# A nanobody on the helical face of 7,8-dihydroneopterin aldolase

The nanobody covered a largely helical surface of 7,8-dihydroneopterin aldolase from Verrucomicrobiota, where two helices presented tryptophans among charged side chains. All structures and effects here were computed rather than measured, by predicting each complex and comparing how the interfaces scored.

Target sequence: MNDMIEINDLEVHFKVGVPDEERAVAQKLLITIRLYLDFEQAASTDDLNHTIDYYRLTRDLIEWGNHREWKLIETLASHIAEWVLRDFQPARVEIQIKKFILPDTQFVGVSIERSRQ

Starting nanobody: EVQLVESGGGLVQPGGSLRLSCAASGFDFGEYLMSWVRQAPGKGLEWVAVIFSIRGSTDYVDSVKGRFTISRDNAKKSLYLQMNSLRAEDTAVYYCARGGGIYEGDGGGGLGVRGQGTLVTVSS

The two are predicted to dock like this:
Amino acid sequence: MNDMIEINDLEVHFKVGVPDEERAVAQKLLITIRLYLDFEQAASTDDLNHTIDYYRLTRDLIEWGNHREWKLIETLASHIAEWVLRDFQPARVEIQIKKFILPDTQFVGVSIERSRQ
Amino acid sequence: EVQLVESGGGLVQPGGSLRLSCAASGFDFGEYLMSWVRQAPGKGLEWVAVIFSIRGSTDYVDSVKGRFTISRDNAKKSLYLQMNSLRAEDTAVYYCARGGGIYEGDGGGGLGVRGQGTLVTVSS
Repeated sequence: MNDMIEINDLEVHFKVGVPDEERAVAQKLLITIRLYLDFEQAASTDDLNHTIDYYRLTRDLIEWGNHREWKLIETLASHIAEWVLRDFQPARVEIQIKKFILPDTQFVGVSIERSRQ
Repeated sequence: EVQLVESGGGLVQPGGSLRLSCAASGFDFGEYLMSWVRQAPGKGLEWVAVIFSIRGSTDYVDSVKGRFTISRDNAKKSLYLQMNSLRAEDTAVYYCARGGGIYEGDGGGGLGVRGQGTLVTVSS
């Protein structure tokens, strides 16, 4: 299925990085989340219970990540995908994270895709 | 007015157990993720555990995995922390928090929504 909700470039300030000094201070990341689900029931009922509450998803992500640390943005992306699949139950999720630590590039990023099984 | 009131702390021997409770009022409890954070003597705040709002997924700091269990009862507007196999390094004031609980910042409005805390002392 190709129906999806996109949360594009959600700005967060999380503690990430392998070196301790990099991880000690929150840094800007841009997180894109694509949630794949069939819109048919939501469209026929106009009912929030048949779709994904992206407002709660983004708020909870920010609040969780503000006190949590990760060394790798690959790990962060994987943890977000696992949580989203478990709690919001899309058929499929895509996560992209952009990190702006290197001065000579626009960003370093990771992209992952996970499906409910 | 948002209020969070922790209880259940006390003195316990290593290897023992305690169950902390937090009574919440003044907000829609079921809409928010909830956390336990702690502050050991002379240390900064450390996040301990979180329970998410929609289907109750949980996450823990590595040092407590397998020993602590966070849970919630939305009907009673209550948050719990079951602490088993307690160690001396678990000695801290434990705080119930709405949201992440450590930082005044994104989403928190600079006020931080935490209770007054409950002291857990693990000592022989």

Numbering runs sequentially along each chain, not by an antibody scheme. Each round mutated the parent sequence, meaning the best design up to that point.

## CDR2 and its neighbours over the tryptophans

Round 1 made S35D/S57D in the binder. S35 in CDR1 had no consistent partner, while S57 in CDR2 hydrogen-bonded to target R86 and D87. The predicted effect was strongly negative, and the variant could not be placed reliably. A carboxylate facing D87 would probably be repelled, although the two mutations were not separated.

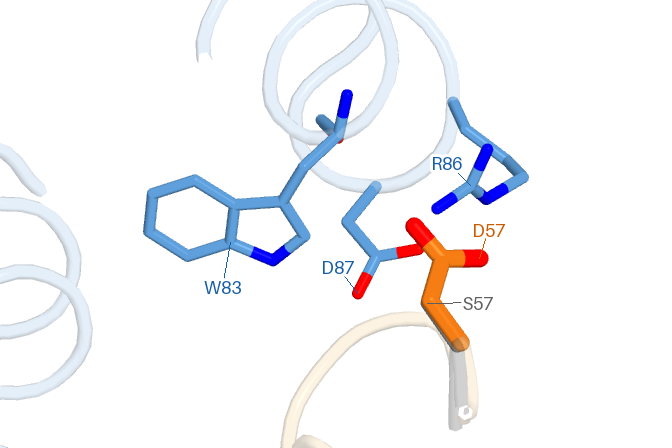
S57D overlaid on the earlier pose, with the old side chain gray, the new one orange, and target W83, R86 and D87 blue. Dashes in these pictures mark polar contacts in a single prediction; the description keeps to bonds found in a majority of the models.

Round 2 tried S35Q alone, again replacing the serine with no lasting contact. The modelled interface deteriorated severely, leaving no dependable binding mode. Lost contacts could not explain this; glutamine may have crowded neighbouring binder residues.

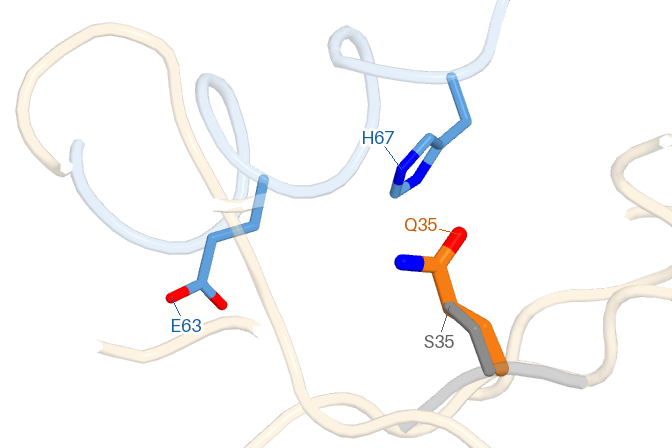
S35Q shown with target E63 and H67.

In round 3, F52W changed a CDR2 ring that rested against target D60, W64 and W83. The variant was predicted to bind much more weakly, and its position became uncertain. The site probably fitted a phenyl ring too closely to accept an indole.

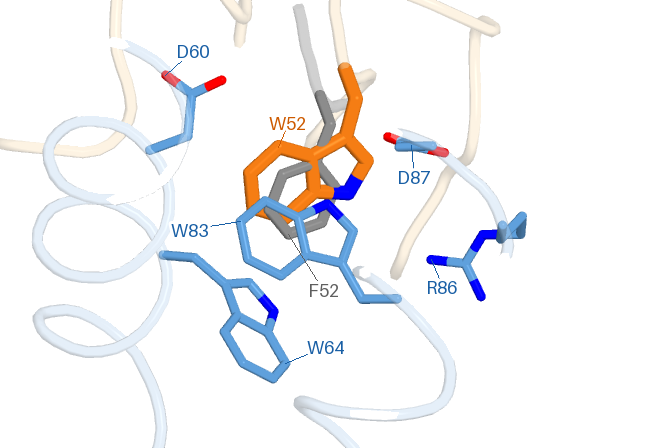
F52W among target D60, W64, W83, R86 and D87.

Round 4 introduced V50I/I54V in CDR2. V50 only grazed target W64, and I54 lay against target R56 and F88. The pair was expected to enhance affinity and entered the parent sequence. I50 now packed against target W64 and H67, while V54 kept its predecessor's partners. Binder S53 gained backbone hydrogen bonds to target R56 and D60, as did S57 to D87, although binder Y32 left target R59. The extra methyl group at position 50 plausibly filled a gap, but neither mutation was tested alone.

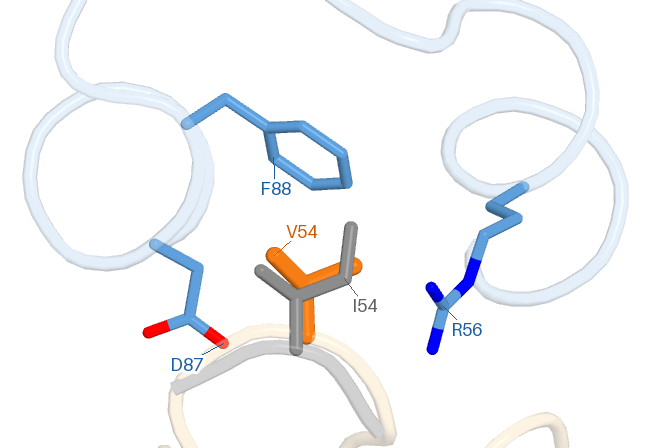
I54V beside target R56, D87 and F88.

Round 5 tested L33N/F52H. L33 in CDR1 lay across target D60, E63 and W64, adjoining the patch of D60, W64 and W83 covered by binder F52. The result was far inferior by the score, with no convincing complex. Both replacements were more polar, which probably weakened the hydrophobic centre.

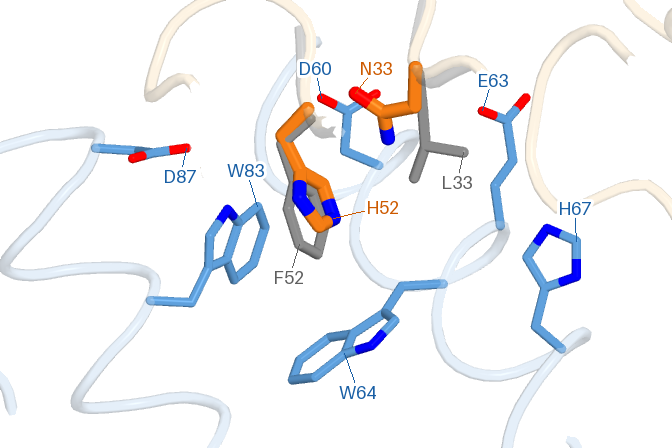
F52H and L33N on the earlier pose, with target D60, E63, W64 and W83.

Round 6 brought S53W/R55N to CDR2. S53 hydrogen-bonded to target R56 and D60, while R55 lay along target D87 and Q89, bonding to Q89 and the D87 backbone. The mutations were expected to reduce affinity sharply, and no trustworthy arrangement emerged. Tryptophan may have been too bulky for the serine's niche, and asparagine too short to match arginine's reach.

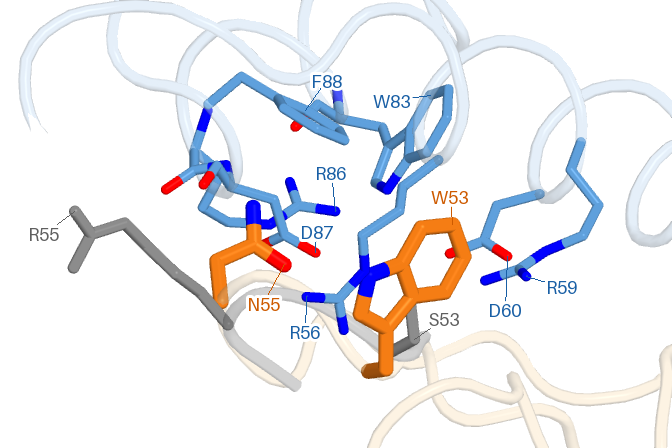
S53W and R55N on the earlier pose, near target R56, D60, D87 and F88.

Round 7 combined L33Y/G56N, altering the leucine over target D60, E63 and W64 and a CDR2 glycine that brushed target D87. The modelled interface deteriorated greatly and lost its defined orientation. Tyrosine may have overfilled the leucine's space, or the loop may have needed glycine's flexibility.

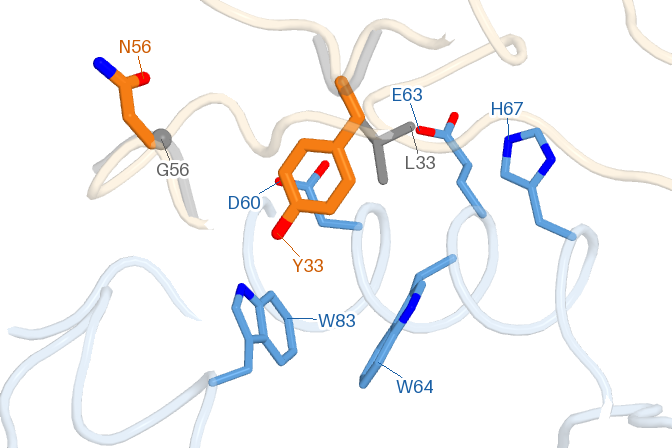
L33Y and G56N on the earlier pose, with target D60, E63, W64 and W83.

In round 8, S35T/R55Y replaced a serine now marginally touching target H67 and the arginine bonded to target D87 and Q89. The variant was predicted to bind more weakly. T35 remained marginal, and Y55 kept the packing without the hydrogen bonds. Binder S53 and S57 lost their backbone bonds, although binder G100 gained one to target E63. Poorer hydrogen bonding along CDR2 was a likely cause, but threonine may have contributed.

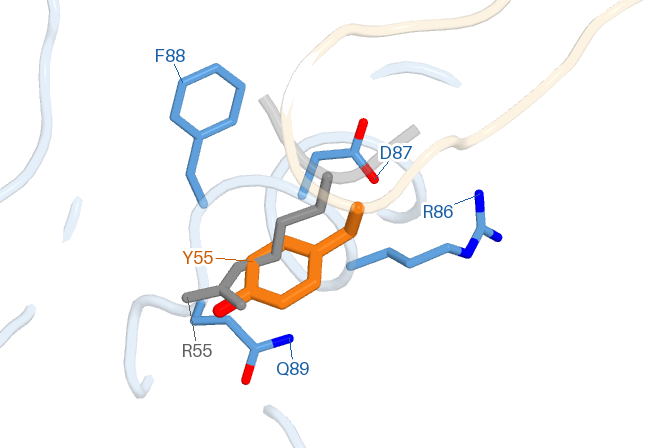
R55Y beside target R86, D87, F88 and Q89.

## CDR3 and the helix bearing target E63 and W64

Round 9 made E104S, at a CDR3 residue with no persistent target contact. The predicted effect was neutral, and the parent sequence was kept. Serine found no partner either, as would suit a position facing solvent. Elsewhere, binder K65 approached the similarly charged target R68, and binder L33 lost touch with target W64.

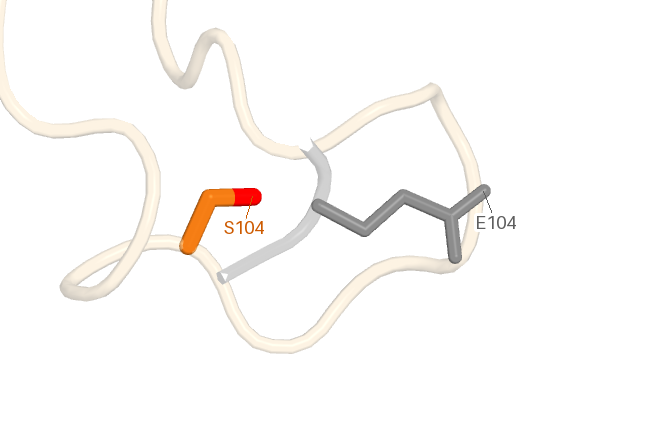
E104S, with the old binder laid onto the new pose and no target residue close enough to draw.

Round 10 paired I50H/G100N. I50 sat against target W64 and H67, while G100 in CDR3 skimmed target E63 and H67. The variant was far inferior by the score and had no reliable placement. A polar ring may have suited the space beside W64 poorly, though the asparagine's share was unknown.

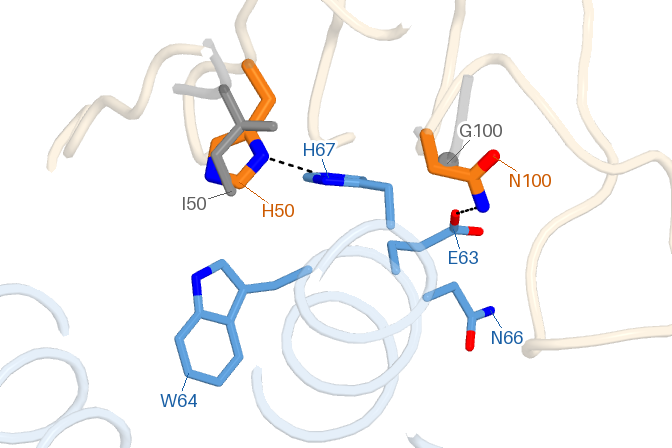
I50H and G100N with target E63, W64, N66 and H67.

Round 11 tested L33H alone, at the leucine contacting target D60, E63 and W64. Binding was predicted to be much weaker, with no settled geometry. Alongside the asparagine and tyrosine variants, this suggested a need for a compact aliphatic side chain.

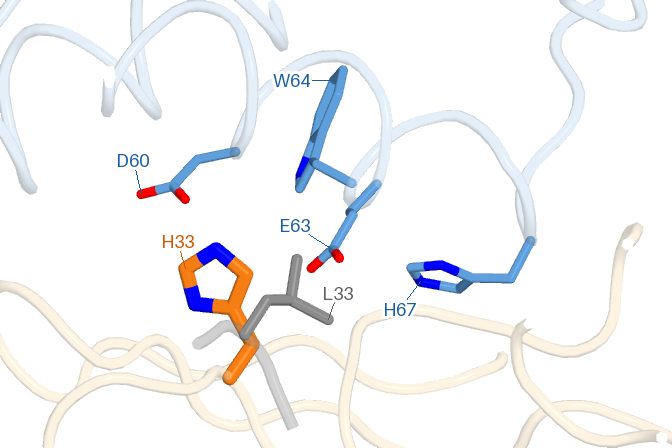
L33H facing target D60, E63, W64 and H67.

In round 12, G100D replaced the glycine lightly touching target E63 and H67. The modelled interface improved, and the mutation was carried forward. D100 itself only grazed target R59 and E63, but binder G101 gained a backbone hydrogen bond to E63, and binder Y32 returned to R59. Binder L33 lost its contact with target W64, and S57 its backbone bond to D87. Aspartate may have steadied the loop or benefited from R59's positive charge; its own sparse contacts did not settle the matter.

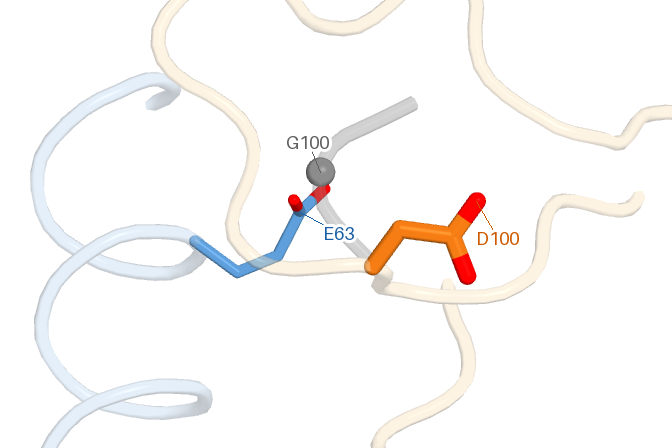
G100D near target E63, with the old binder laid onto the new pose.

## Around target R68 and R56

Round 13 made D59I/G101R. Binder D59 hydrogen-bonded to target W64 and formed a salt bridge with target R68, while the G101 backbone bonded to target E63. The predicted effect was strongly negative, and the docking became uncertain. Isoleucine could make neither of the aspartate's polar interactions, and arginine may also have distorted CDR3.

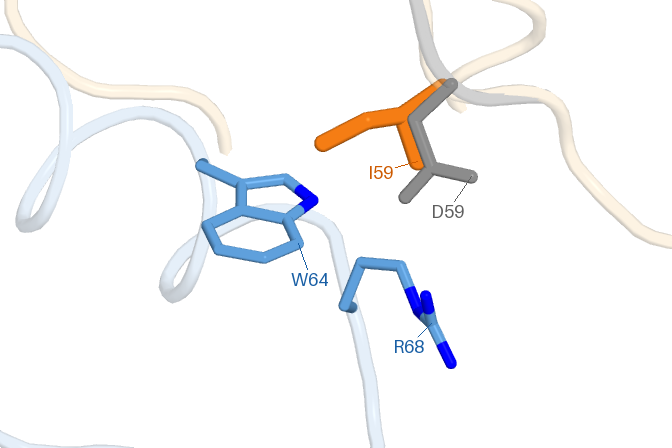
D59I on the earlier pose, beside target W64 and R68.

Round 14 tried E31D/F52Y. E31 in CDR1 formed a salt bridge with target R56 and a backbone bond to target R59, and F52 covered target D60, W64 and W83. These mutations were expected to reduce affinity greatly, and they gave no credible complex. Aspartate may have fallen short of R56, but every other replacement of F52 had also fared badly, making the added hydroxyl a reasonable suspect.

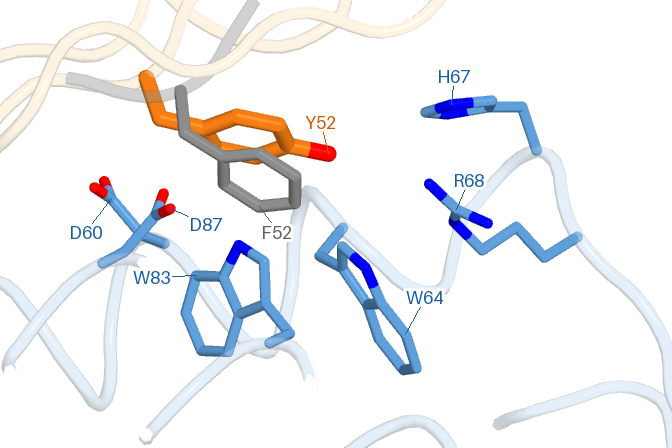
F52Y among target D60, W64, H67, R68, W83 and D87.

Round 15 introduced E31Y/V54G, changing the glutamate bonded to target R56 and R59 and the valine resting on target F88. The variant was predicted to bind more tightly and became the parent sequence. Y31 kept the backbone bond to R59, packed against target D53, R56 and R59, and hydrogen-bonded to D53. G54 merely brushed R56. Binder S53 exchanged its backbone bond to R56 for a side-chain one, binder G30 lost its bond to R56, and binder R55 lost its bond to the target D87 backbone. The tyrosine's broader contact plausibly outweighed the lost salt bridge and F88 packing, although glycine may also have relaxed CDR2.

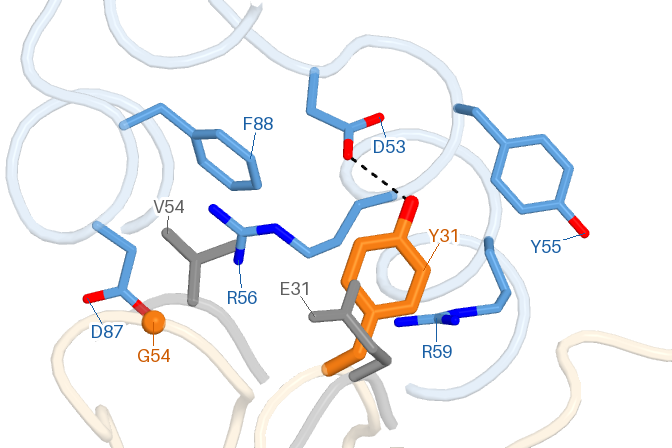
E31Y and V54G with target D53, Y55, R56, R59, D87 and F88.

## The whole interface

The best design came from round 15. It carried E31Y/V50I/I54G/G100D relative to the start and was far superior to it by the score.

Final nanobody: EVQLVESGGGLVQPGGSLRLSCAASGFDFGYYLMSWVRQAPGKGLEWVAIIFSGRGSTDYVDSVKGRFTISRDNAKKSLYLQMNSLRAEDTAVYYCARGDGIYEGDGGGGLGVRGQGTLVTVSS

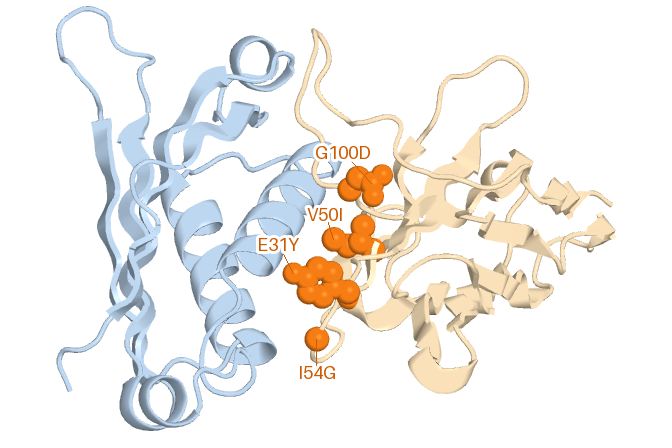
The final complex, with the target pale blue, the binder pale orange, and side chains that differ from the start as orange spheres.

The predictions favored a closely fitted hydrophobic centre, with binder L33, I50 and F52 over the target patch of D60, E63, W64 and W83. Around it they favored polar partners: binder S53 for target R56 and D60, binder R55 and S57 for the region of target R86 and D87, and binder D59 for target W64 and R68. The edges allowed more change, accommodating tyrosine at binder position 31, aspartate at 100, and valine or glycine at 54.

The predictions argued against polar or larger replacements at binder positions 33 and 52, and against enlarging S35. With less certainty, because these mutations came in pairs, they also disfavored histidine at 50, an acid at 57, and giving up the hydrogen-bonding side chains at 53, 55 and 59.